An arginine, its long charged side chain set beside a run of leucines and isoleucines, marked the binding site on the target, a YbaB/EbfC family nucleoid-associated protein from Saccharopolyspora. The structures and binding effects described here, however plausible, were computed rather than measured.

Target sequence: MSSMDEIELVLEEIEQKLTVAKERGQSLVSERITEALDGDLGAIVVNGYGQLVDITLERANLRYTNESALGQQIVQTLQRAEERATAVQQQAQNSWR

Starting minibinder, 63 residues: MSERDEEALERFVERLLEFAREHPEGNSPYLRRGFEEERLAGRADTPEGLFRALERAEREAAR

Predicted starting complex, target first:
Amino acid sequence: MSSMDEIELVLEEIEQKLTVAKERGQSLVSERITEALDGDLGAIVVNGYGQLVDITLERANLRYTNESALGQQIVQTLQRAEERATAVQQQAQNSWR
Amino acid sequence: MSERDEEALERFVERLLEFAREHPEGNSPYLRRGFEEERLAGRADTPEGLFRALERAEREAAR
Repeated sequence: MSSMDEIELVLEEIEQKLTVAKERGQSLVSERITEALDGDLGAIVVNGYGQLVDITLERANLRYTNESALGQQIVQTLQRAEERATAVQQQAQNSWR
Repeated sequence: MSERDEEALERFVERLLEFAREHPEGNSPYLRRGFEEERLAGRADTPEGLFRALERAEREAAR
């Protein structure tokens, strides 16, 4: 095998690894993890990195809560969503071995 | 909760999403810390408390 053939194989492996790494990152950004706010107040959506993407509130149900309870629900729900995002990240790493 | 408070909460959500877009790396811990501090201070009965919690998160994220 010539040295040019060996160089081409290494470059092909590097390109493949970069493609896989880019696809892994894009998959995590595209992931959507939805956690419900307790009391039917709405939902929070994060991506696979745990980044907040969306919040929806059930307007009809806001009458039965207050700002303190809503703030507490946002914190608890973000924490649950972030924990699920961490699990998604670890599952992706394990499946790429 | 009054109609005025509901409108304030909608503005809070819009501002929260704006913060998340501006801080794509790890925004959730800053939010959790800001809300916990406002809850411990006992000022969480109004929409202003939620806005103060977000302002704390913004300050922490800017450091």

The binder's first helix laid Leu9, Phe12, Val13, Leu16 and Ala20 against those nonpolar residues, while its Glu10 formed a salt bridge with the arginine, the target's Arg59. Its second helix lay along the target from Gly71 to Glu82, and its third reached the target's Glu67. Each round's swaps were made on the running best, initially this design, and were kept only if they improved on it.

Round 1 combined L16W, L17Y and T46K, and the variant was predicted to bind less favorably than the running best. The binder's Leu16 had rested on the target's Leu52 and Ile55, its Leu17 on Asp54, and its Thr46 had grazed Glu67. The variant could not be placed reliably, so crowding by the aromatic rings was only a possibility.

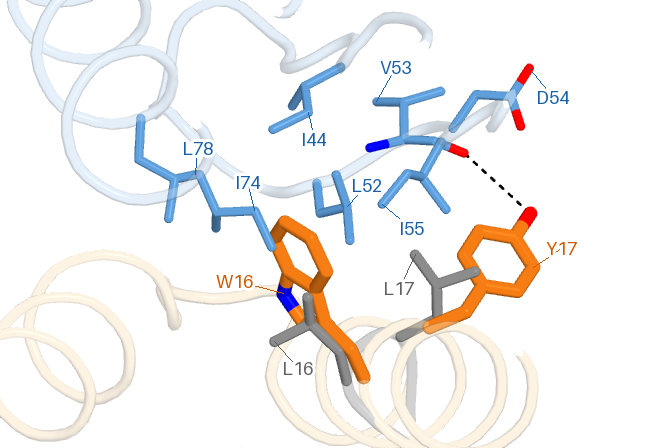
L16W and L17Y near the target's Leu52, Asp54 and Ile55, with old side chains gray, new ones orange and target residues blue. Dashes in these pictures mark polar contacts in a single prediction; the text follows the consensus of the predictions, so the two can differ.

In round 2, the L17F form was predicted to perform worse than the running best. No dependable structure emerged, but this single swap suggested that leucine suited the space beside the target's Asp54 better than a rigid ring did.

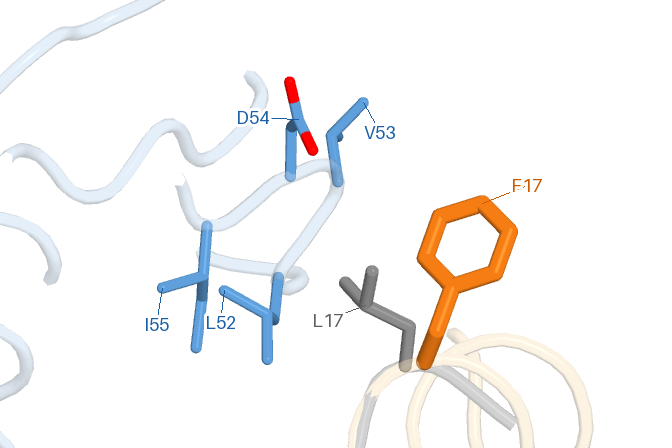
L17F, laid onto the earlier design's pose, beside the target's Leu52 and Asp54.

Round 3 set F35W with P47L against the running best, and the computed result was a tie. The binder's Phe35 had covered the target's Gly71, Ile74 and Val75, and its Pro47 had met Glu67. Where the larger replacements sat was uncertain, and neither was kept.

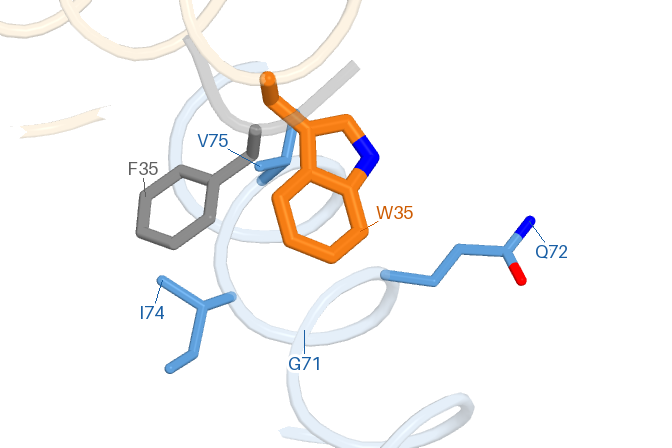
F35W beside the target's Gly71, Ile74 and Val75.

Round 4 brought E10D, P24T and S28R, with affinity estimated to be lower than that of the running best. All three original residues had made polar contacts with the target: the salt bridge to Arg59, a backbone hydrogen bond to Gln51 and a hydrogen bond to Glu82, respectively. Without a trustworthy pose, the loss could not be traced.

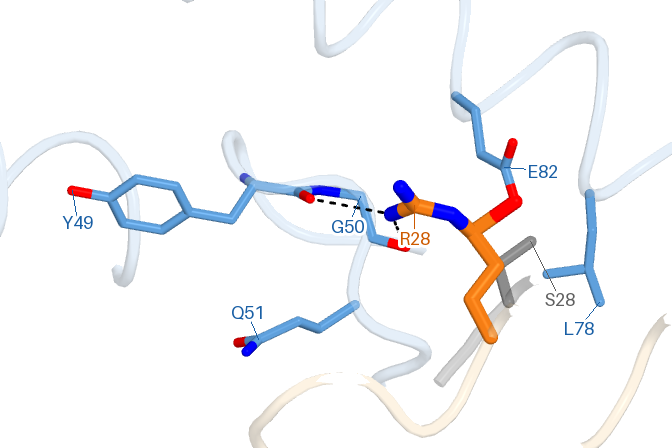
S28R near the target's Leu78 and Glu82.

In round 5, L16F and A44R together weakened predicted binding. The first put a ring where the binder's leucine had met the target's Leu52 and Ile55; the second altered a loop residue whose backbone bonded to that of the target's Ser68. The new contacts remained unresolved.

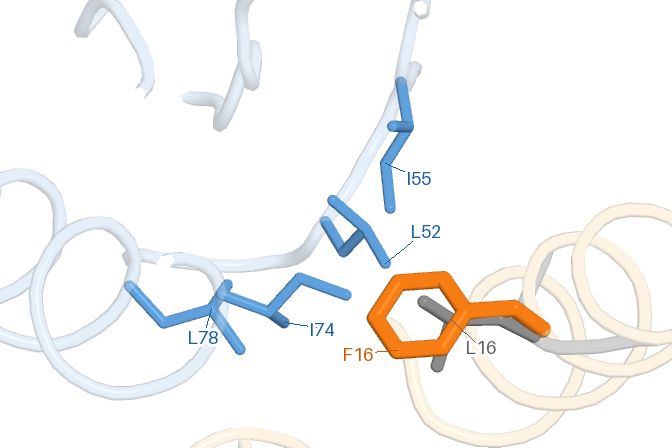
L16F, laid onto the earlier design's pose, near the target's Leu52 and Ile55.

Round 6 tried E10D alone, and the modelled variant bound about as favorably as the running best. Aspartate, one carbon shorter, still formed the salt bridge with the target's Arg59, so charge seemed to matter more than reach. The binder retained Glu10.

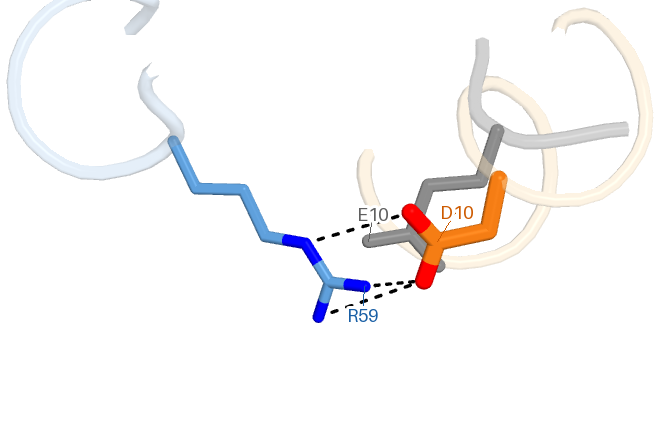
E10D beside the target's Arg59.

In round 7, the form carrying G26P and N27H was predicted to outperform the running best. In the binder's first loop, Gly26 had lacked a steady contact and Asn27 had only brushed the target's Gln51 and Leu52. Now the proline leaned on the target's Glu82, and the histidine made a backbone hydrogen bond to it, as did the binder's Ser28. The binder's Arg32 traded its Glu82 salt bridge and Gln79 packing for a hydrogen bond to the target's Gln79, while its Glu6 gained a salt bridge to the target's Arg59. Proline may have stiffened the loop, but neither swap could be credited alone. Both were carried forward.

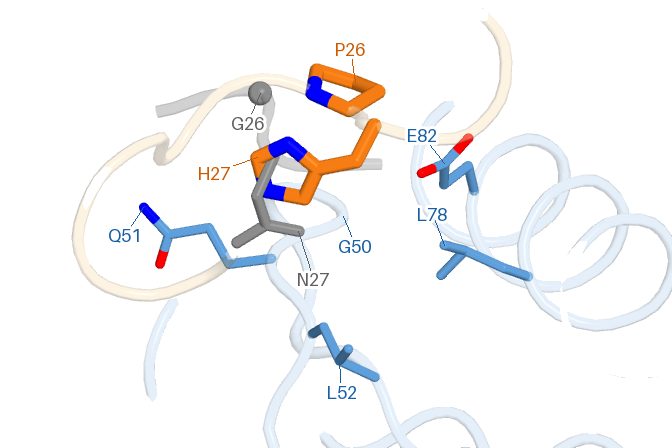
G26P and N27H near the target's Gln51, Leu52 and Glu82.

Round 8 pitted E10L, L17I and L50I against the running best, which held a large computed advantage. Leucine could not replace the binder's Glu10 in pairing with the target's Arg59, and the isoleucines reshaped side chains that had met the target's Leu52, Asp54 and Glu67. Any of these might have mattered, since the variant's placement was unclear.

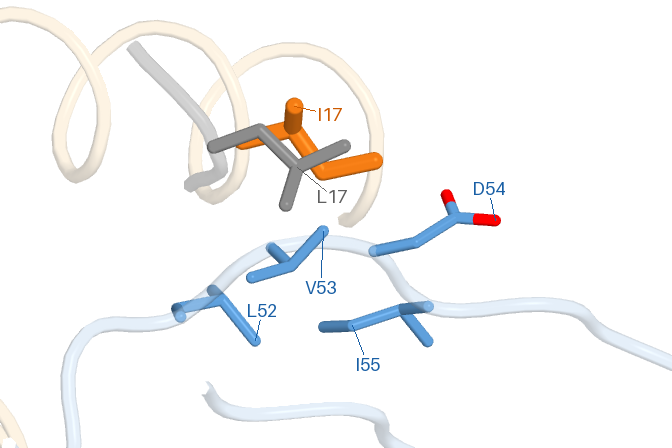
L17I beside the target's Leu52 and Asp54.

Round 9 introduced P29E, A44L and T46S, and estimated affinity rose above that of the running best. The binder's Leu44 still lay against the target's Ser68, though without alanine's backbone hydrogen bond. Its position 29 still had no steady partner, and position 46 still skimmed the target's Glu67. Elsewhere, the binder's Leu9 reached the target's Leu62 and its Arg32 lost the bond to Gln79. These shifts did not clearly explain the gain. All three swaps were kept.

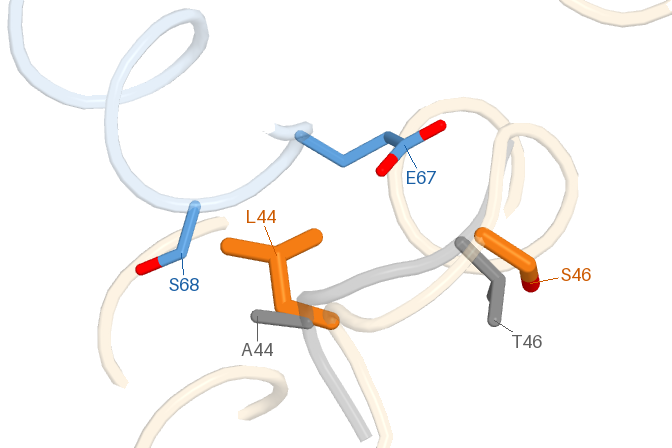
A44L and T46S beside the target's Glu67 and Ser68.

In round 10, placing E10W and V13I in the binder weakened modelled binding. Isoleucine touched the target's Ile55 and Leu57, just as valine had. Tryptophan lay against the target's Leu57 and Arg59 but gave up the salt bridge, a plausible source of the loss.

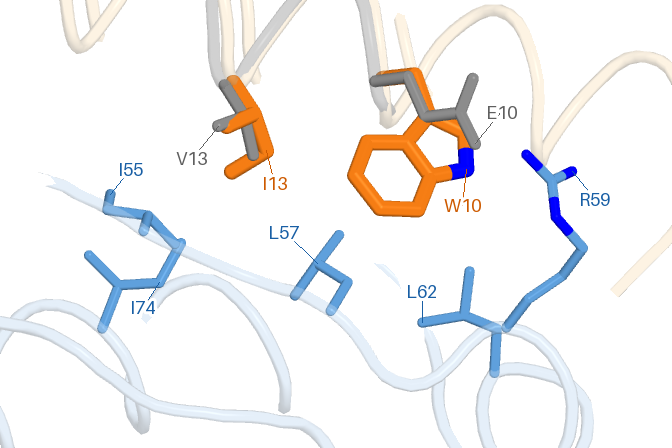
E10W and V13I near the target's Ile55, Leu57 and Arg59.

Round 11 paired P26H with S28H, and the variant was predicted to bind far less favorably than the running best. The binder's Pro26 had nestled against the target's Gly50 and Glu82, whereas histidine there found no steady contact. Its His28 kept a hydrogen bond to Glu82 but lost serine's backbone bond and its packing on the target's Leu78 and Gln79. The binder's His27 took up contacts with the target's Gln51 and Leu52, suggesting that the loop had rearranged.

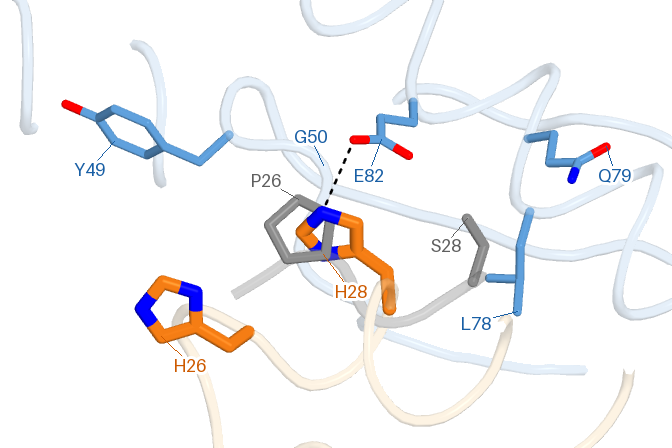
P26H and S28H near the target's Gly50, Leu78 and Glu82.

In round 12, the form with L16M and L17F was predicted to perform far worse than the running best. Methionine kept the target's Ile55 and added Leu52, while phenylalanine kept Asp54 and exchanged Leu52 for Ile55. The contacts hardly explained so large a drop, although L17F had already fared poorly alone.

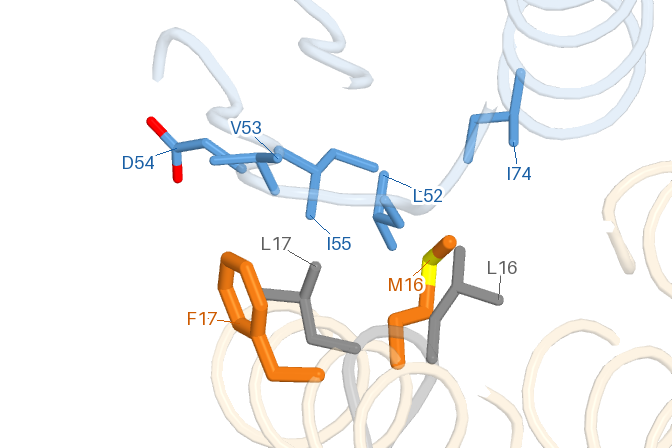
L16M and L17F beside the target's Leu52, Asp54 and Ile55.

Round 13 compared A20L with the running best, and the computed advantage went heavily to the running best. The binder's Ala20, late in the first helix, had sat against the target's Leu52. Leucine probably needed more room than the site offered, though no reliable structure confirmed this.

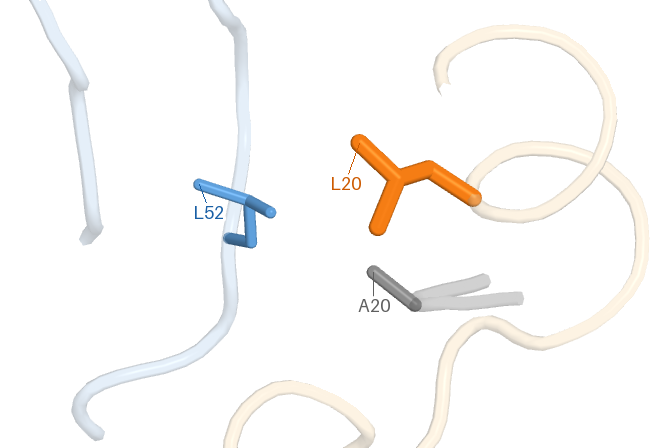
A20L beside the target's Leu52.

Round 14 made E29H and L31R, with affinity estimated far below that of the running best. In the binder's second helix, Glu29 had made no steady contact and Leu31 had lightly touched the target's Val75 and Leu78. A charge among those nonpolar groups may have been costly, but the pose was uncertain and the swaps were not separated.

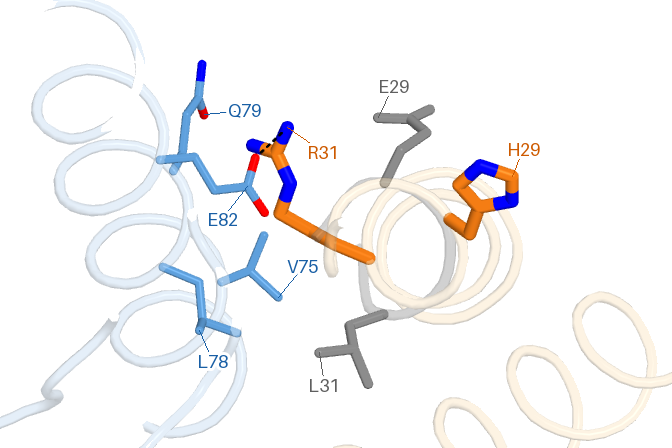
E29H and L31R near the target's Val75, Leu78 and Glu82.

In round 15, the loop swap D45F weakened predicted binding. Old and new side chains alike only grazed the target's Glu67. The binder's distant Leu9 lost touch with the target's Leu62, but nothing local explained the result.

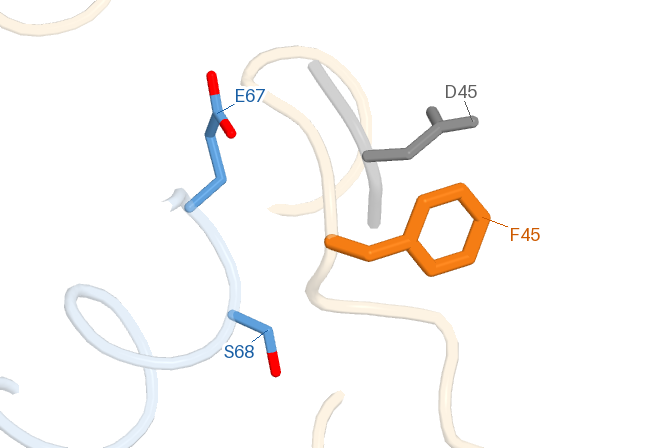
D45F near the target's Glu67 and Ser68.

Round 16 joined L16I with E22R, and the variant was expected to bind less favorably than the running best. Isoleucine met the target's Ile55 as leucine had, and the binder's position 22 had no steady partner either way, leaving the loss unexplained.

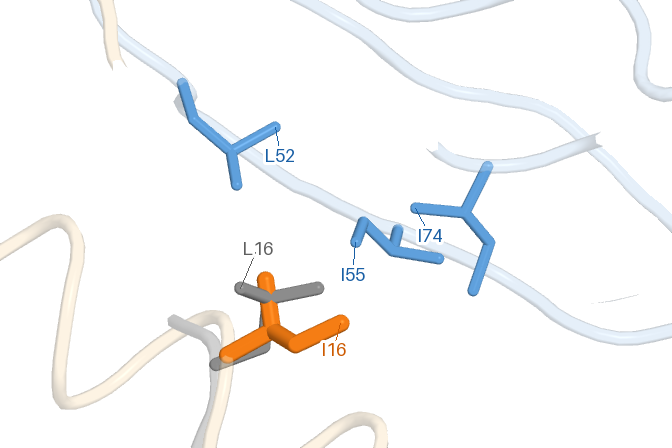
L16I near the target's Leu52, Ile55 and Ile74.

In round 17, the H27V form was predicted to perform far better than the running best. By then the binder's His27 made only glancing contact with the target's Glu82, and valine restored the backbone hydrogen bond. Valine's side chain cannot form such a bond, so its compact, branched shape presumably favored a suitable loop conformation. The swap was kept.

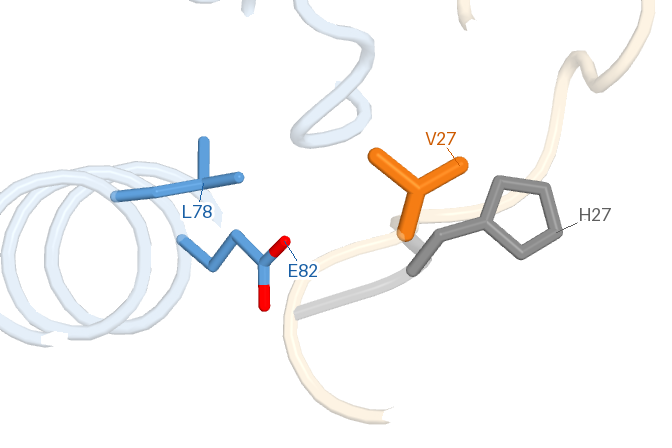
H27V beside the target's Leu78 and Glu82.

The overall best design carried G26P, H27V (originally Asn27), P29E, A44L and T46S. It was predicted to bind far better than the start, with a confidently modelled interface.

Final sequence: MSERDEEALERFVERLLEFAREHPEPVSEYLRRGFEEERLAGRLDSPEGLFRALERAEREAAR

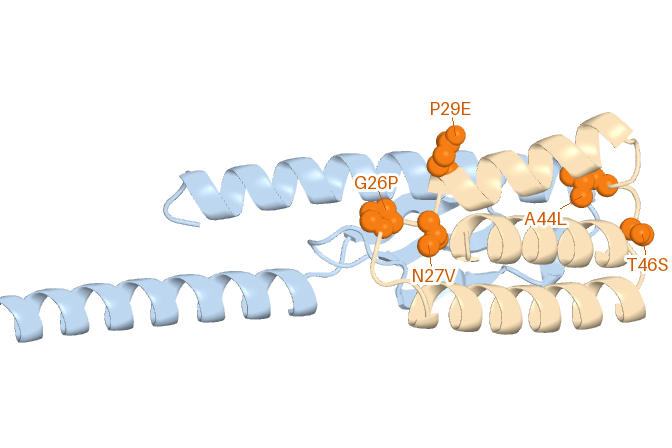
The final complex, target pale blue and binder pale orange, with side chains that differ from the start as orange spheres.

The predictions favored a binder whose first helix offered modest nonpolar side chains, Leu9, Val13, Leu16, Leu17 and a small Ala20, to the target's Leu52, Ile55, Leu57, Leu62 and Leu70. They favored acids at binder positions 6 and 10 facing the target's Arg59, and a compact Pro26, Val27 and Ser28 around its Glu82. The binder's Phe35 covered the target's Gly71 and Val75, while its Leu44, Pro47 and Leu50 met Ser68 and Glu67. Single swaps argued against phenylalanine at binder positions 17 and 45 and leucine at 20. Less directly, combined swaps argued against replacing Leu16, removing the charge at 10, putting histidines at 26 and 28, or placing arginine at 31.